Biochemist: The starting design is a nanobody against ATP synthase subunit delta from the Parcubacteria group, or possibly one domain of it.

Target sequence: MKIAATYARALFDLIENDGSKKAATYLSNLDGVLKRRGHQRLLPQIFNQYQRLELSKQRSEKQQEVTPEQERTRHLLELYRKLTQTV

Starting nanobody: DVQLVESGGGVVQPGGSLRLSCVASGYTSDIYYMGWYRQAPGKEREKVAHIIIDIGTGYADSAKGRFTISRDESKNTVYLQMNSLRPEDTAAYYCRARTMGRGGDYWGQGTLVTVSS

The two are predicted to dock like this:
Amino acid sequence: MKIAATYARALFDLIENDGSKKAATYLSNLDGVLKRRGHQRLLPQIFNQYQRLELSKQRSEKQQEVTPEQERTRHLLELYRKLTQTV
Amino acid sequence: DVQLVESGGGVVQPGGSLRLSCVASGYTSDIYYMGWYRQAPGKEREKVAHIIIDIGTGYADSAKGRFTISRDESKNTVYLQMNSLRPEDTAAYYCRARTMGRGGDYWGQGTLVTVSS
Repeated sequence: MKIAATYARALFDLIENDGSKKAATYLSNLDGVLKRRGHQRLLPQIFNQYQRLELSKQRSEKQQEVTPEQERTRHLLELYRKLTQTV
Repeated sequence: DVQLVESGGGVVQPGGSLRLSCVASGYTSDIYYMGWYRQAPGKEREKVAHIIIDIGTGYADSAKGRFTISRDESKNTVYLQMNSLRPEDTAAYYCRARTMGRGGDYWGQGTLVTVSS
């Protein structure tokens, strides 16, 4: 779980810095890193850890409601996770 | 442990360019993050740019469009190309590396950049 949390923190920091417009590129690059390191099975755990970071930030900023933009972002990440899973 | 050594600082006129280098040695295979920070006299240390190894790069607003972070994997070296330098860029510049696993966080000694007319 610690490795997944590290990847999630790295991804969160990049998206927070540049906003969501590079998210697909970062996710594609992350997939390549996971494949090279044999960590591709960690992807669901990485997204779970990412969601925890996003929720923690919202709570710290005293945001209690999920905005429509936040819902669309969650759905896009969930779709990406499903599409990049290997069976 | 990881050791970081910065170089490339110096005195340059406004509008000039410098390239900073940061060489990592020791246990470098677990590094996932490298970044450049700076601290001007009387100010807090601030991030300038960073690389998440093989994933992406990020920049502070003050650096966007003028500074470029890059990495040479074969030399365990990260560069900061600084163009269009301004007097407000005068600072000590520090390299930072973070490792996976046990959460190591390492800093270099710094290299001084002075931009003056």

How does it sit?

Structural biologist: All structures and binding outcomes here are computed predictions, not assay results. Numbering runs sequentially along each chain, not by an antibody scheme.

The nanobody lies against a mostly helical surface. In its CDR2, Ile55 nestles among target Leu14, Tyr26, Asn29, Leu30 and Val33, while Ile52 rests on target Ala10 and Leu14. Binder Asp54 forms a salt bridge with target Arg36, and binder Tyr59 has a backbone hydrogen bond to target Asn17. Tyr32 in CDR1 and Met100 in CDR3 both reach target Thr6.

Biochemist: Binder Met100 lies against target Thr6 and Tyr7. Does the p.Met100Leu variant bind more tightly or more loosely?

Structural biologist: More tightly, by prediction. Leu100 keeps target Tyr7 and reaches Arg37, and its branched, less flexible side chain may fit better there. This variant becomes the parent, the best design so far, on which further mutations are made.

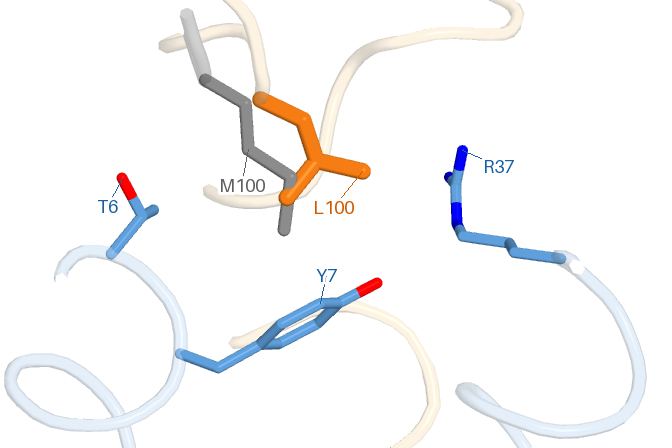
The p.Met100Leu site, with the old side chain gray, the new one orange, and target Thr6, Tyr7 and Arg37 blue. Each close-up shows one of several predicted models, with close polar atoms joined by dashes; a bond that most other predictions lack is treated as absent in the text.

Biochemist: Binder Ile31 grazes target Arg37, and Asp54 pairs with target Arg36. Do p.Ile31Leu and p.Asp54Ser improve affinity?

Structural biologist: No, predicted affinity drops sharply, and no reliable pose emerges. Losing the salt bridge is a plausible cause, but the two mutations aren't separated.

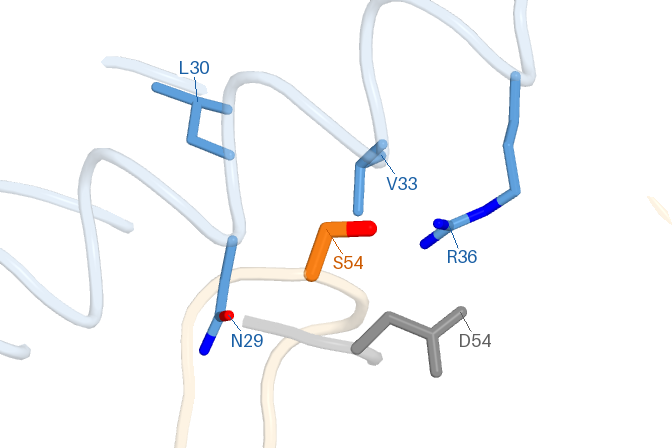
The p.Asp54Ser mutation overlaid on the parent's pose, near target Asn29, Val33 and Arg36.

Biochemist: Binder Ser29 has a backbone hydrogen bond to target Arg37, and Ile55 fills the patch around target Leu30. Tighter or looser after p.Ser29Ala and p.Ile55Ala?

Structural biologist: Far looser in the prediction, with no dependable placement. Alanine probably leaves much of that hydrophobic patch uncovered, though the change at 29 may contribute.

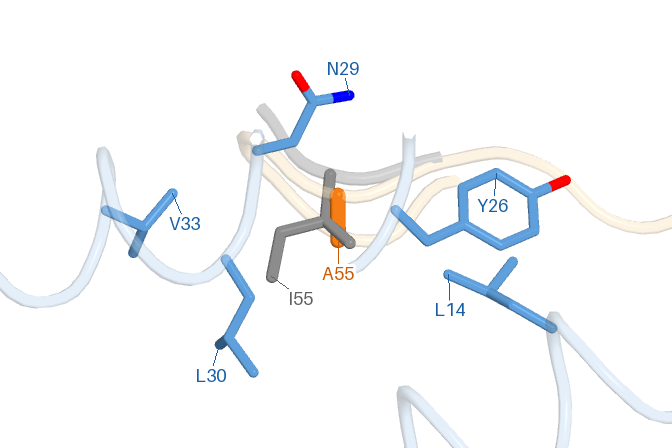
The p.Ile55Ala mutation overlaid on the parent's pose, among target Leu14, Tyr26, Leu30 and Val33.

Biochemist: Take p.Ser29Thr, p.Gly56Ser and p.Leu100Tyr. Binder Ser29 bonds to target Arg37, Gly56 skims target Leu14 and Tyr26, and Leu100 meets target Tyr7 and Arg37. Does this variant bind more tightly than the parent?

Structural biologist: It is predicted to bind much more loosely, and its pose is uncertain. Added bulk at 56 or 100 could crowd the interface, but no single mutation can be blamed.

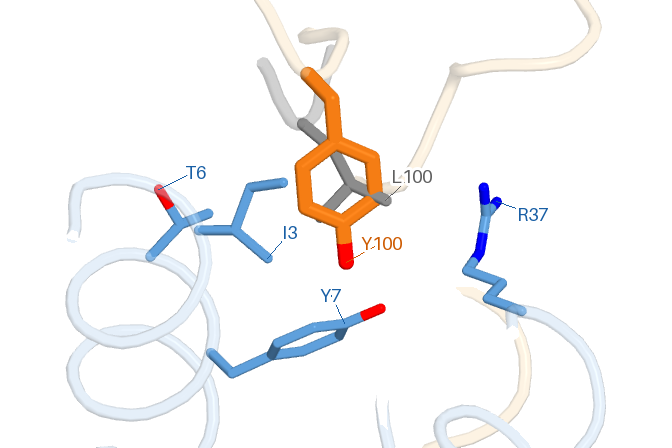
The p.Leu100Tyr mutation overlaid on the parent's pose, beside target Ile3, Thr6, Tyr7 and Arg37.

Biochemist: Binder Tyr32 touches target Thr6, and Ile52 touches target Ala10 and Leu14. Does affinity improve with p.Tyr32Leu and p.Ile52Val?

Structural biologist: Yes, computed affinity improves, and both carry forward. Leu32 spans target Thr6, Tyr7 and Ala10, while Val52 keeps the isoleucine's partners. Target Asp13 gains a salt bridge from binder Lys47 and packing from binder His50, although binder Arg98 now approaches the similarly charged target Arg9. Together, the smaller side chains may let the helix settle closer.

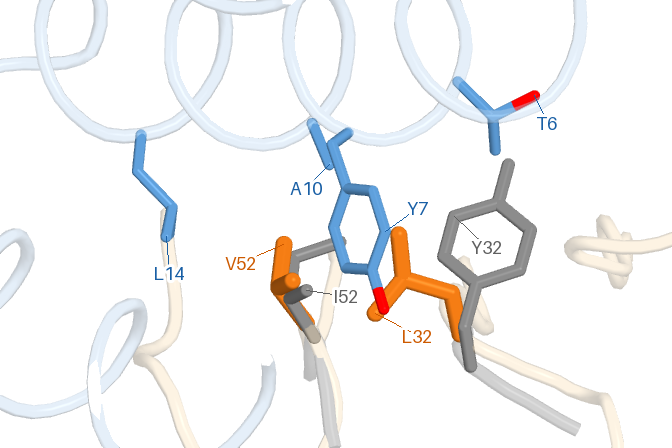
The p.Tyr32Leu and p.Ile52Val mutations against target Thr6, Tyr7, Ala10 and Leu14.

Biochemist: Binder Leu32 and Arg98 sit as you describe, and Gly58 brushes target Leu14 and Asn17. Tighter or looser after p.Leu32Ile, p.Gly58Asp and p.Arg98Gln?

Structural biologist: Much looser, as modelled. Ile32 retains only target Tyr7, and Gln98 has no stable partner. Asp58 packs against and hydrogen-bonds to target Asn17, but binder Tyr59 loses its bond there. Reduced packing at 32, or an acid near target Asp13, might outweigh the relief of arginine repulsion.

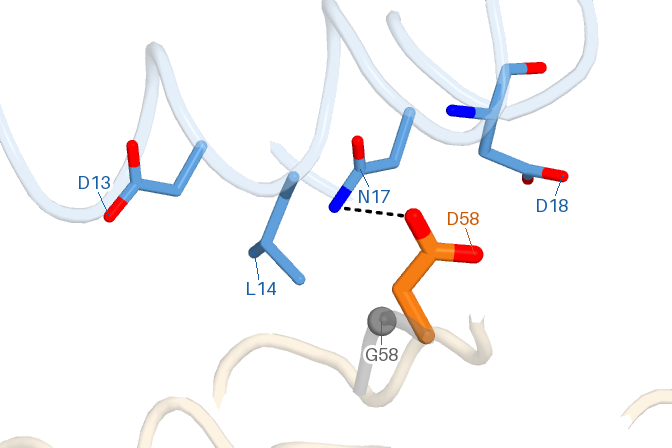
The p.Gly58Asp mutation beside target Asp13, Leu14, Asn17 and Asp18.

Biochemist: Binder Gly103 makes no consistent contact. Does p.Gly103Thr make the nanobody bind more tightly or more loosely?

Structural biologist: Neither; it is expected to bind about as well, so the parent stays. Thr103 reaches target Lys2, a contact that apparently adds little.

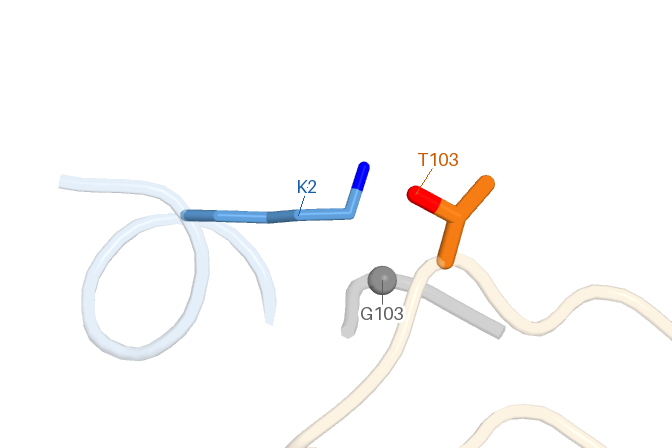
The p.Gly103Thr mutation next to target Lys2.

Biochemist: Binder Tyr33 lightly touches target Asp13, and Gly56 skims target Leu14 and Tyr26. Do p.Tyr33Thr and p.Gly56Asp improve affinity?

Structural biologist: No, predicted affinity falls steeply, leaving no trustworthy pose. A carboxylate may be poorly tolerated against those largely nonpolar residues, and losing the ring at 33 could also matter.

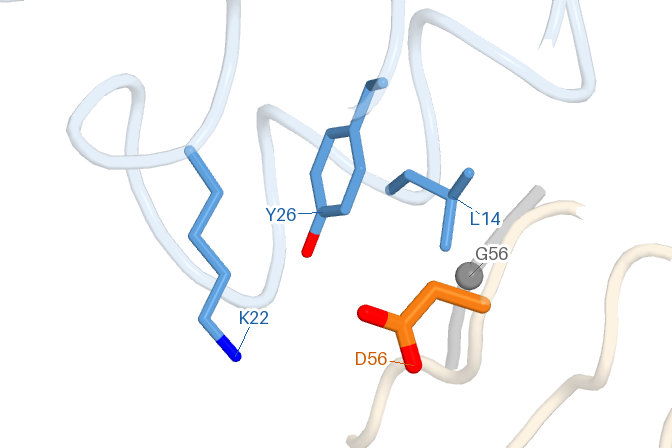
The p.Gly56Asp mutation near target Leu14, Lys22 and Tyr26.

Biochemist: Binder Leu32 covers target Thr6, Tyr7 and Ala10, Tyr33 grazes target Asp13, and Tyr59 bonds to target Asn17. Tighter or looser after p.Leu32Phe, p.Tyr33Phe and p.Tyr59Asn?

Structural biologist: Far looser, by prediction. Phe32 misses target Tyr7 and Phe33 has no lasting contact, while Asn59 preserves the backbone bond. Binder His50 shifts from target Asp13 to Leu14, and binder Ser29 loses its bond to target Arg37. The larger ring at 32 may disturb the seating, though it isn't tested alone.

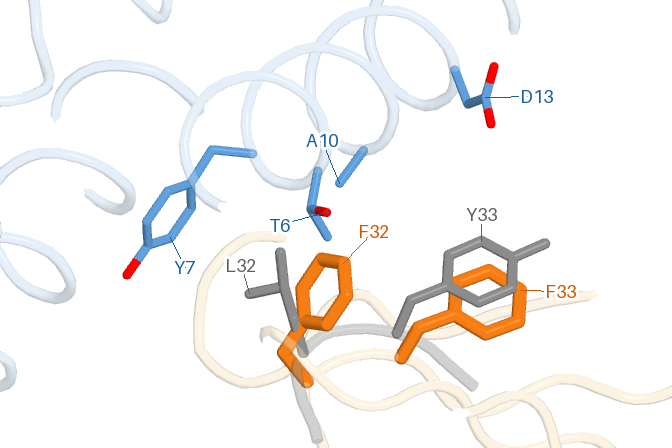
The p.Leu32Phe and p.Tyr33Phe mutations with target Thr6, Tyr7, Ala10 and Asp13.

Biochemist: Binder Leu32 has those same partners, and Thr57 just reaches target Leu14 and Tyr26. With p.Leu32Val and p.Thr57Tyr, does the variant bind more tightly or more loosely?

Structural biologist: Much more loosely, as computed. Val32 only grazes target Thr6 and Arg37, and Tyr57 makes just glancing contact with target Leu14, Asp18 and Tyr26. Valine seems too short to replace leucine, although the tyrosine may share responsibility.

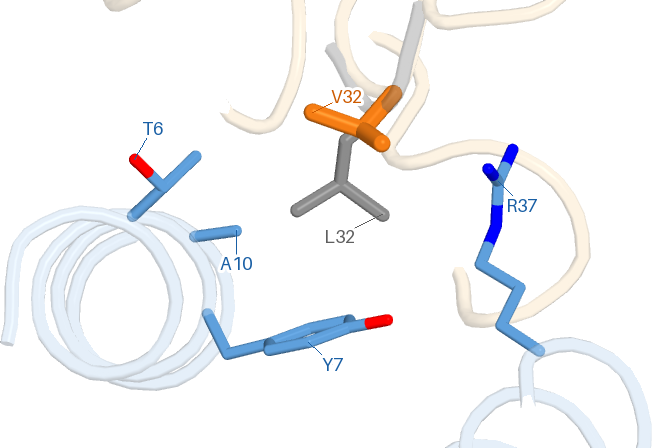
The p.Leu32Val mutation facing target Thr6, Tyr7, Ala10 and Arg37.

Biochemist: At that same lightly touching threonine, does p.Thr57Ile alone improve affinity?

Structural biologist: No, predicted affinity is steady, and the parent stays. Ile57 merely brushes target Leu14, Asp18 and Tyr26, so it probably buries little. A new salt bridge from binder Arg98 to target Asp13 brings no evident gain.

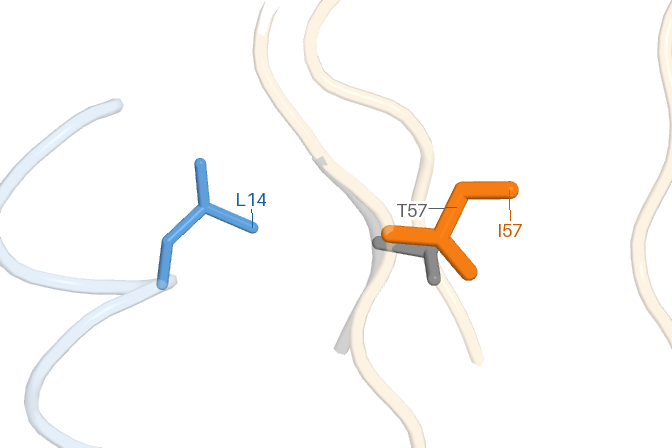
The p.Thr57Ile mutation beside target Leu14.

Biochemist: Binder Val52 rests on target Ala10 and Leu14. Tighter or looser after p.Val52Leu?

Structural biologist: Far looser in the prediction, without a credible pose. Both isoleucine and valine fit here, so shape is a likelier explanation than size. They branch next to the backbone, whereas leucine branches farther out and may push into the helix.

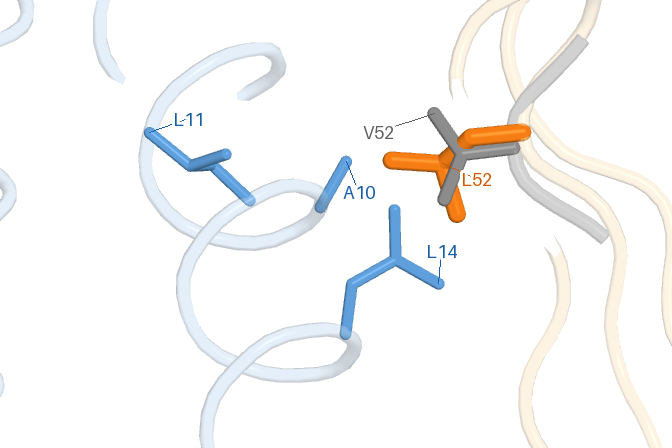
The p.Val52Leu mutation with target Ala10, Leu11 and Leu14.

Biochemist: Suppose p.Val52Leu comes with p.Gly56Leu, at the glycine skimming target Leu14 and Tyr26. Does that bind more tightly than the parent?

Structural biologist: It is predicted to bind much more loosely, again with no settled placement. Leu52 is damaging enough alone, so this says little about Leu56 except that it offers no rescue.

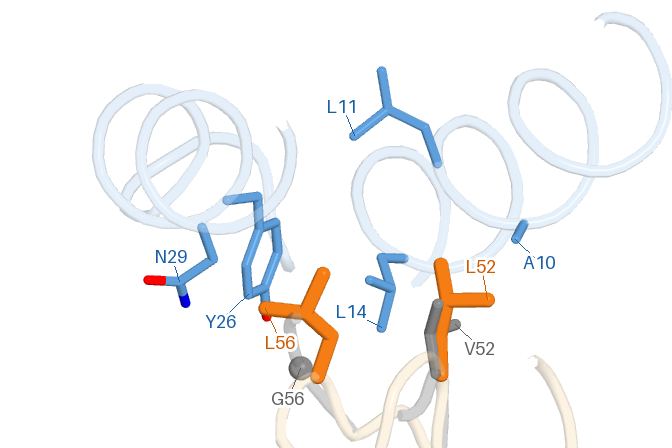
The p.Val52Leu and p.Gly56Leu mutations overlaid on the parent's pose, near target Ala10, Leu14, Tyr26 and Asn29.

Biochemist: Binder Gly58 brushes target Leu14 and Asn17. Does p.Gly58Ala improve affinity?

Structural biologist: No, modelled affinity is about the same, so the parent keeps glycine. Ala58 rests against target Asn17. There seems to be room for a methyl group, but little reward for it alone.

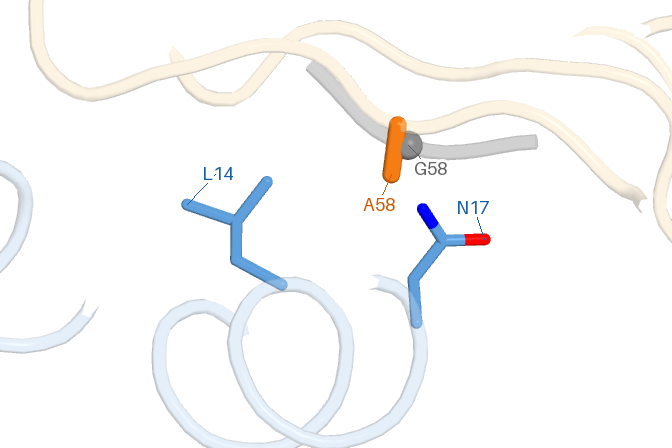
The p.Gly58Ala mutation beside target Leu14 and Asn17.

Biochemist: Back at binder Gly56, by target Leu14 and Tyr26: tighter or looser after p.Gly56Thr?

Structural biologist: Far looser, by prediction, and the pose is unresolved. This isolates position 56 and agrees with the variants carrying serine, aspartate or leucine there. Perhaps there is no room for a side chain, or the loop needs a backbone conformation that favors glycine.

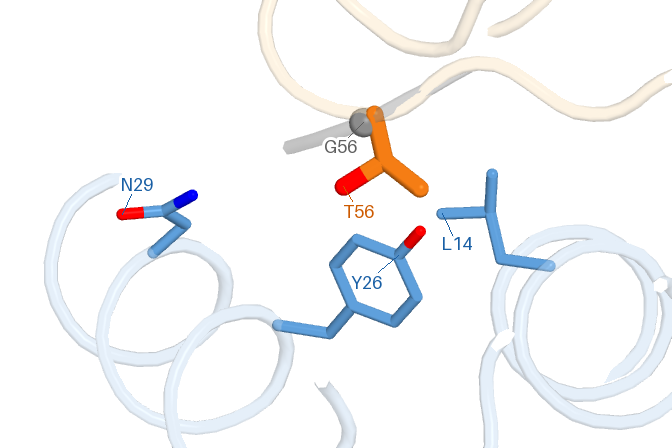
The p.Gly56Thr mutation overlaid on the parent's pose, near target Leu14, Tyr26 and Asn29.

Biochemist: Binder Gly58 lies by target Leu14 and Asn17, and Leu100 now covers target Thr6, Tyr7 and Arg37. Do p.Gly58Glu and p.Leu100Glu make it bind more tightly or more loosely?

Structural biologist: Much more loosely, as computed. Glu100 forms a salt bridge with target Arg37 and hydrogen bonds to target Tyr7 and His39. However, Glu58, lying on target Asn17, approaches the negative target Asp13. Binder Asp30 and Ser29 lose their bonds to Arg37, though binder Ile31 gains one. Repulsion and the cost of stripping water from charges may outweigh the new bonds.

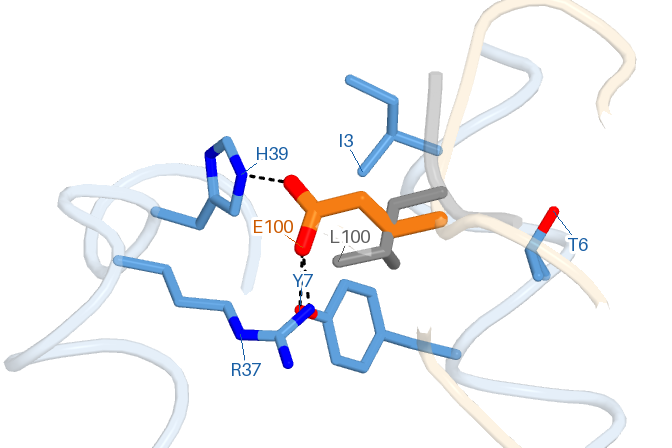
The p.Leu100Glu mutation among target Thr6, Tyr7, Arg37 and His39.

Biochemist: Binder His50 lies on target Asp13, Gly58 brushes target Leu14 and Asn17, and Arg98 is close to target Arg9. Do p.His50Ile, p.Gly58Ala and p.Arg98Leu improve affinity?

Structural biologist: Yes, predicted affinity improves, and this becomes the parent. Ile50 covers target Asp13 and Leu14, Ala58 also meets Leu14, and Leu98 lies against target Arg9. Binder Tyr33 now packs against target Ala10 and Asp13 and hydrogen-bonds to the latter, while binder Ser29 and Tyr59 lose their backbone bonds. Less repulsion and more nonpolar packing plausibly help. Ala58 alone changes little, but the individual shares here are unknown.

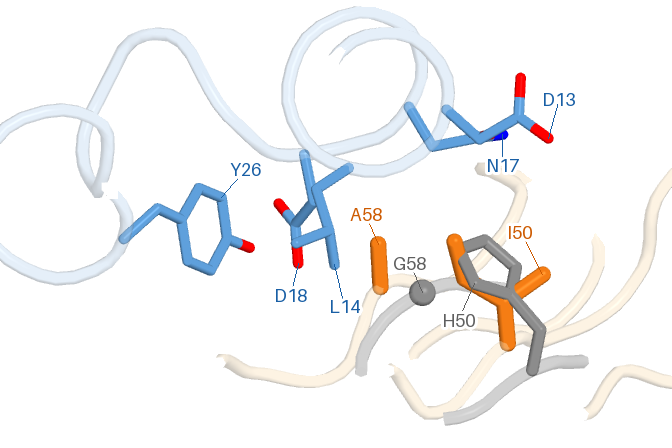
The p.His50Ile and p.Gly58Ala mutations with target Asp13, Leu14 and Asn17.

Biochemist: Binder Ile53 grazes target Val33, Leu98 lies on target Arg9, and Gly103 skims target Thr6. Tighter or looser after p.Ile53Val, p.Leu98Glu and p.Gly103Met?

Structural biologist: Looser, as modelled, so the parent stays. Val53 still grazes Val33, Glu98 forms a salt bridge with Arg9, and Met103 reaches target Lys2. Binder Lys47 loses a salt bridge to target Glu16, but repulsion between binder Arg96 and target Arg9 also disappears. These contacts don't clearly explain the decline.

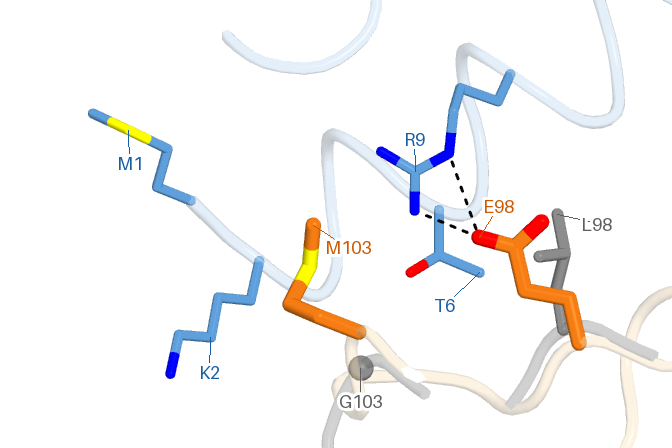
The p.Leu98Glu and p.Gly103Met mutations near target Met1, Lys2, Thr6 and Arg9.

Biochemist: Which design is best overall?

Structural biologist: The one carrying p.Tyr32Leu, p.His50Ile, p.Ile52Val, p.Gly58Ala, p.Arg98Leu and p.Met100Leu. It is predicted to bind far better than the start, with a confidently modelled interface.

Its sequence: DVQLVESGGGVVQPGGSLRLSCVASGYTSDILYMGWYRQAPGKEREKVAIIVIDIGTAYADSAKGRFTISRDESKNTVYLQMNSLRPEDTAAYYCRALTLGRGGDYWGQGTLVTVSS

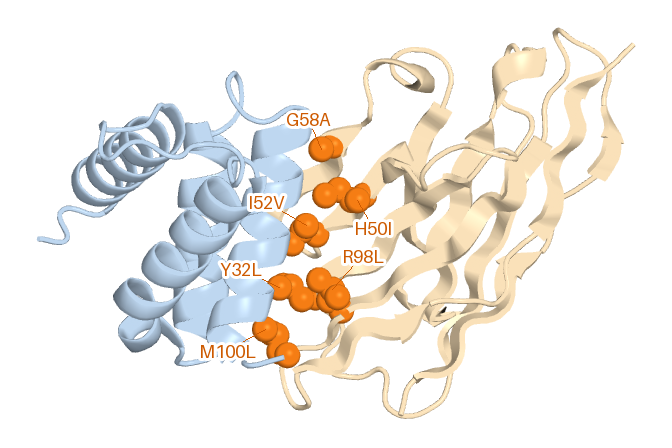
The whole final complex, with the target pale blue, the binder pale orange, and side chains that differ from the start as orange spheres.

Biochemist: What does this target want from a binder?

Structural biologist: The predictions favor closely fitted aliphatic side chains. Binder Ile55 fills the patch around target Tyr26 and Leu30, while binder Ile50, Val52 and Ala58 gather around target Leu14. Leucines at binder 32 and 100 cover target Thr6 and Tyr7, and another at 98 meets target Arg9.

Polar contacts border this packing: binder Asp54 with target Arg36, binder Tyr33 with target Asp13, and framework Lys47 and Lys64 with the target's acidic stretch of Asp13, Glu16 and Asp18.

The clearest predicted preferences are to keep glycine at binder 56 and avoid leucine at 52. Less certainly, since these mutations come in combinations, the predictions disfavor shrinking Ile55, removing Asp54's charge, replacing Leu32 or Tyr33, and putting acids at 58 or 100. An added salt bridge or peripheral contact is no guarantee of better predicted binding, so preserving the nonpolar fit comes first.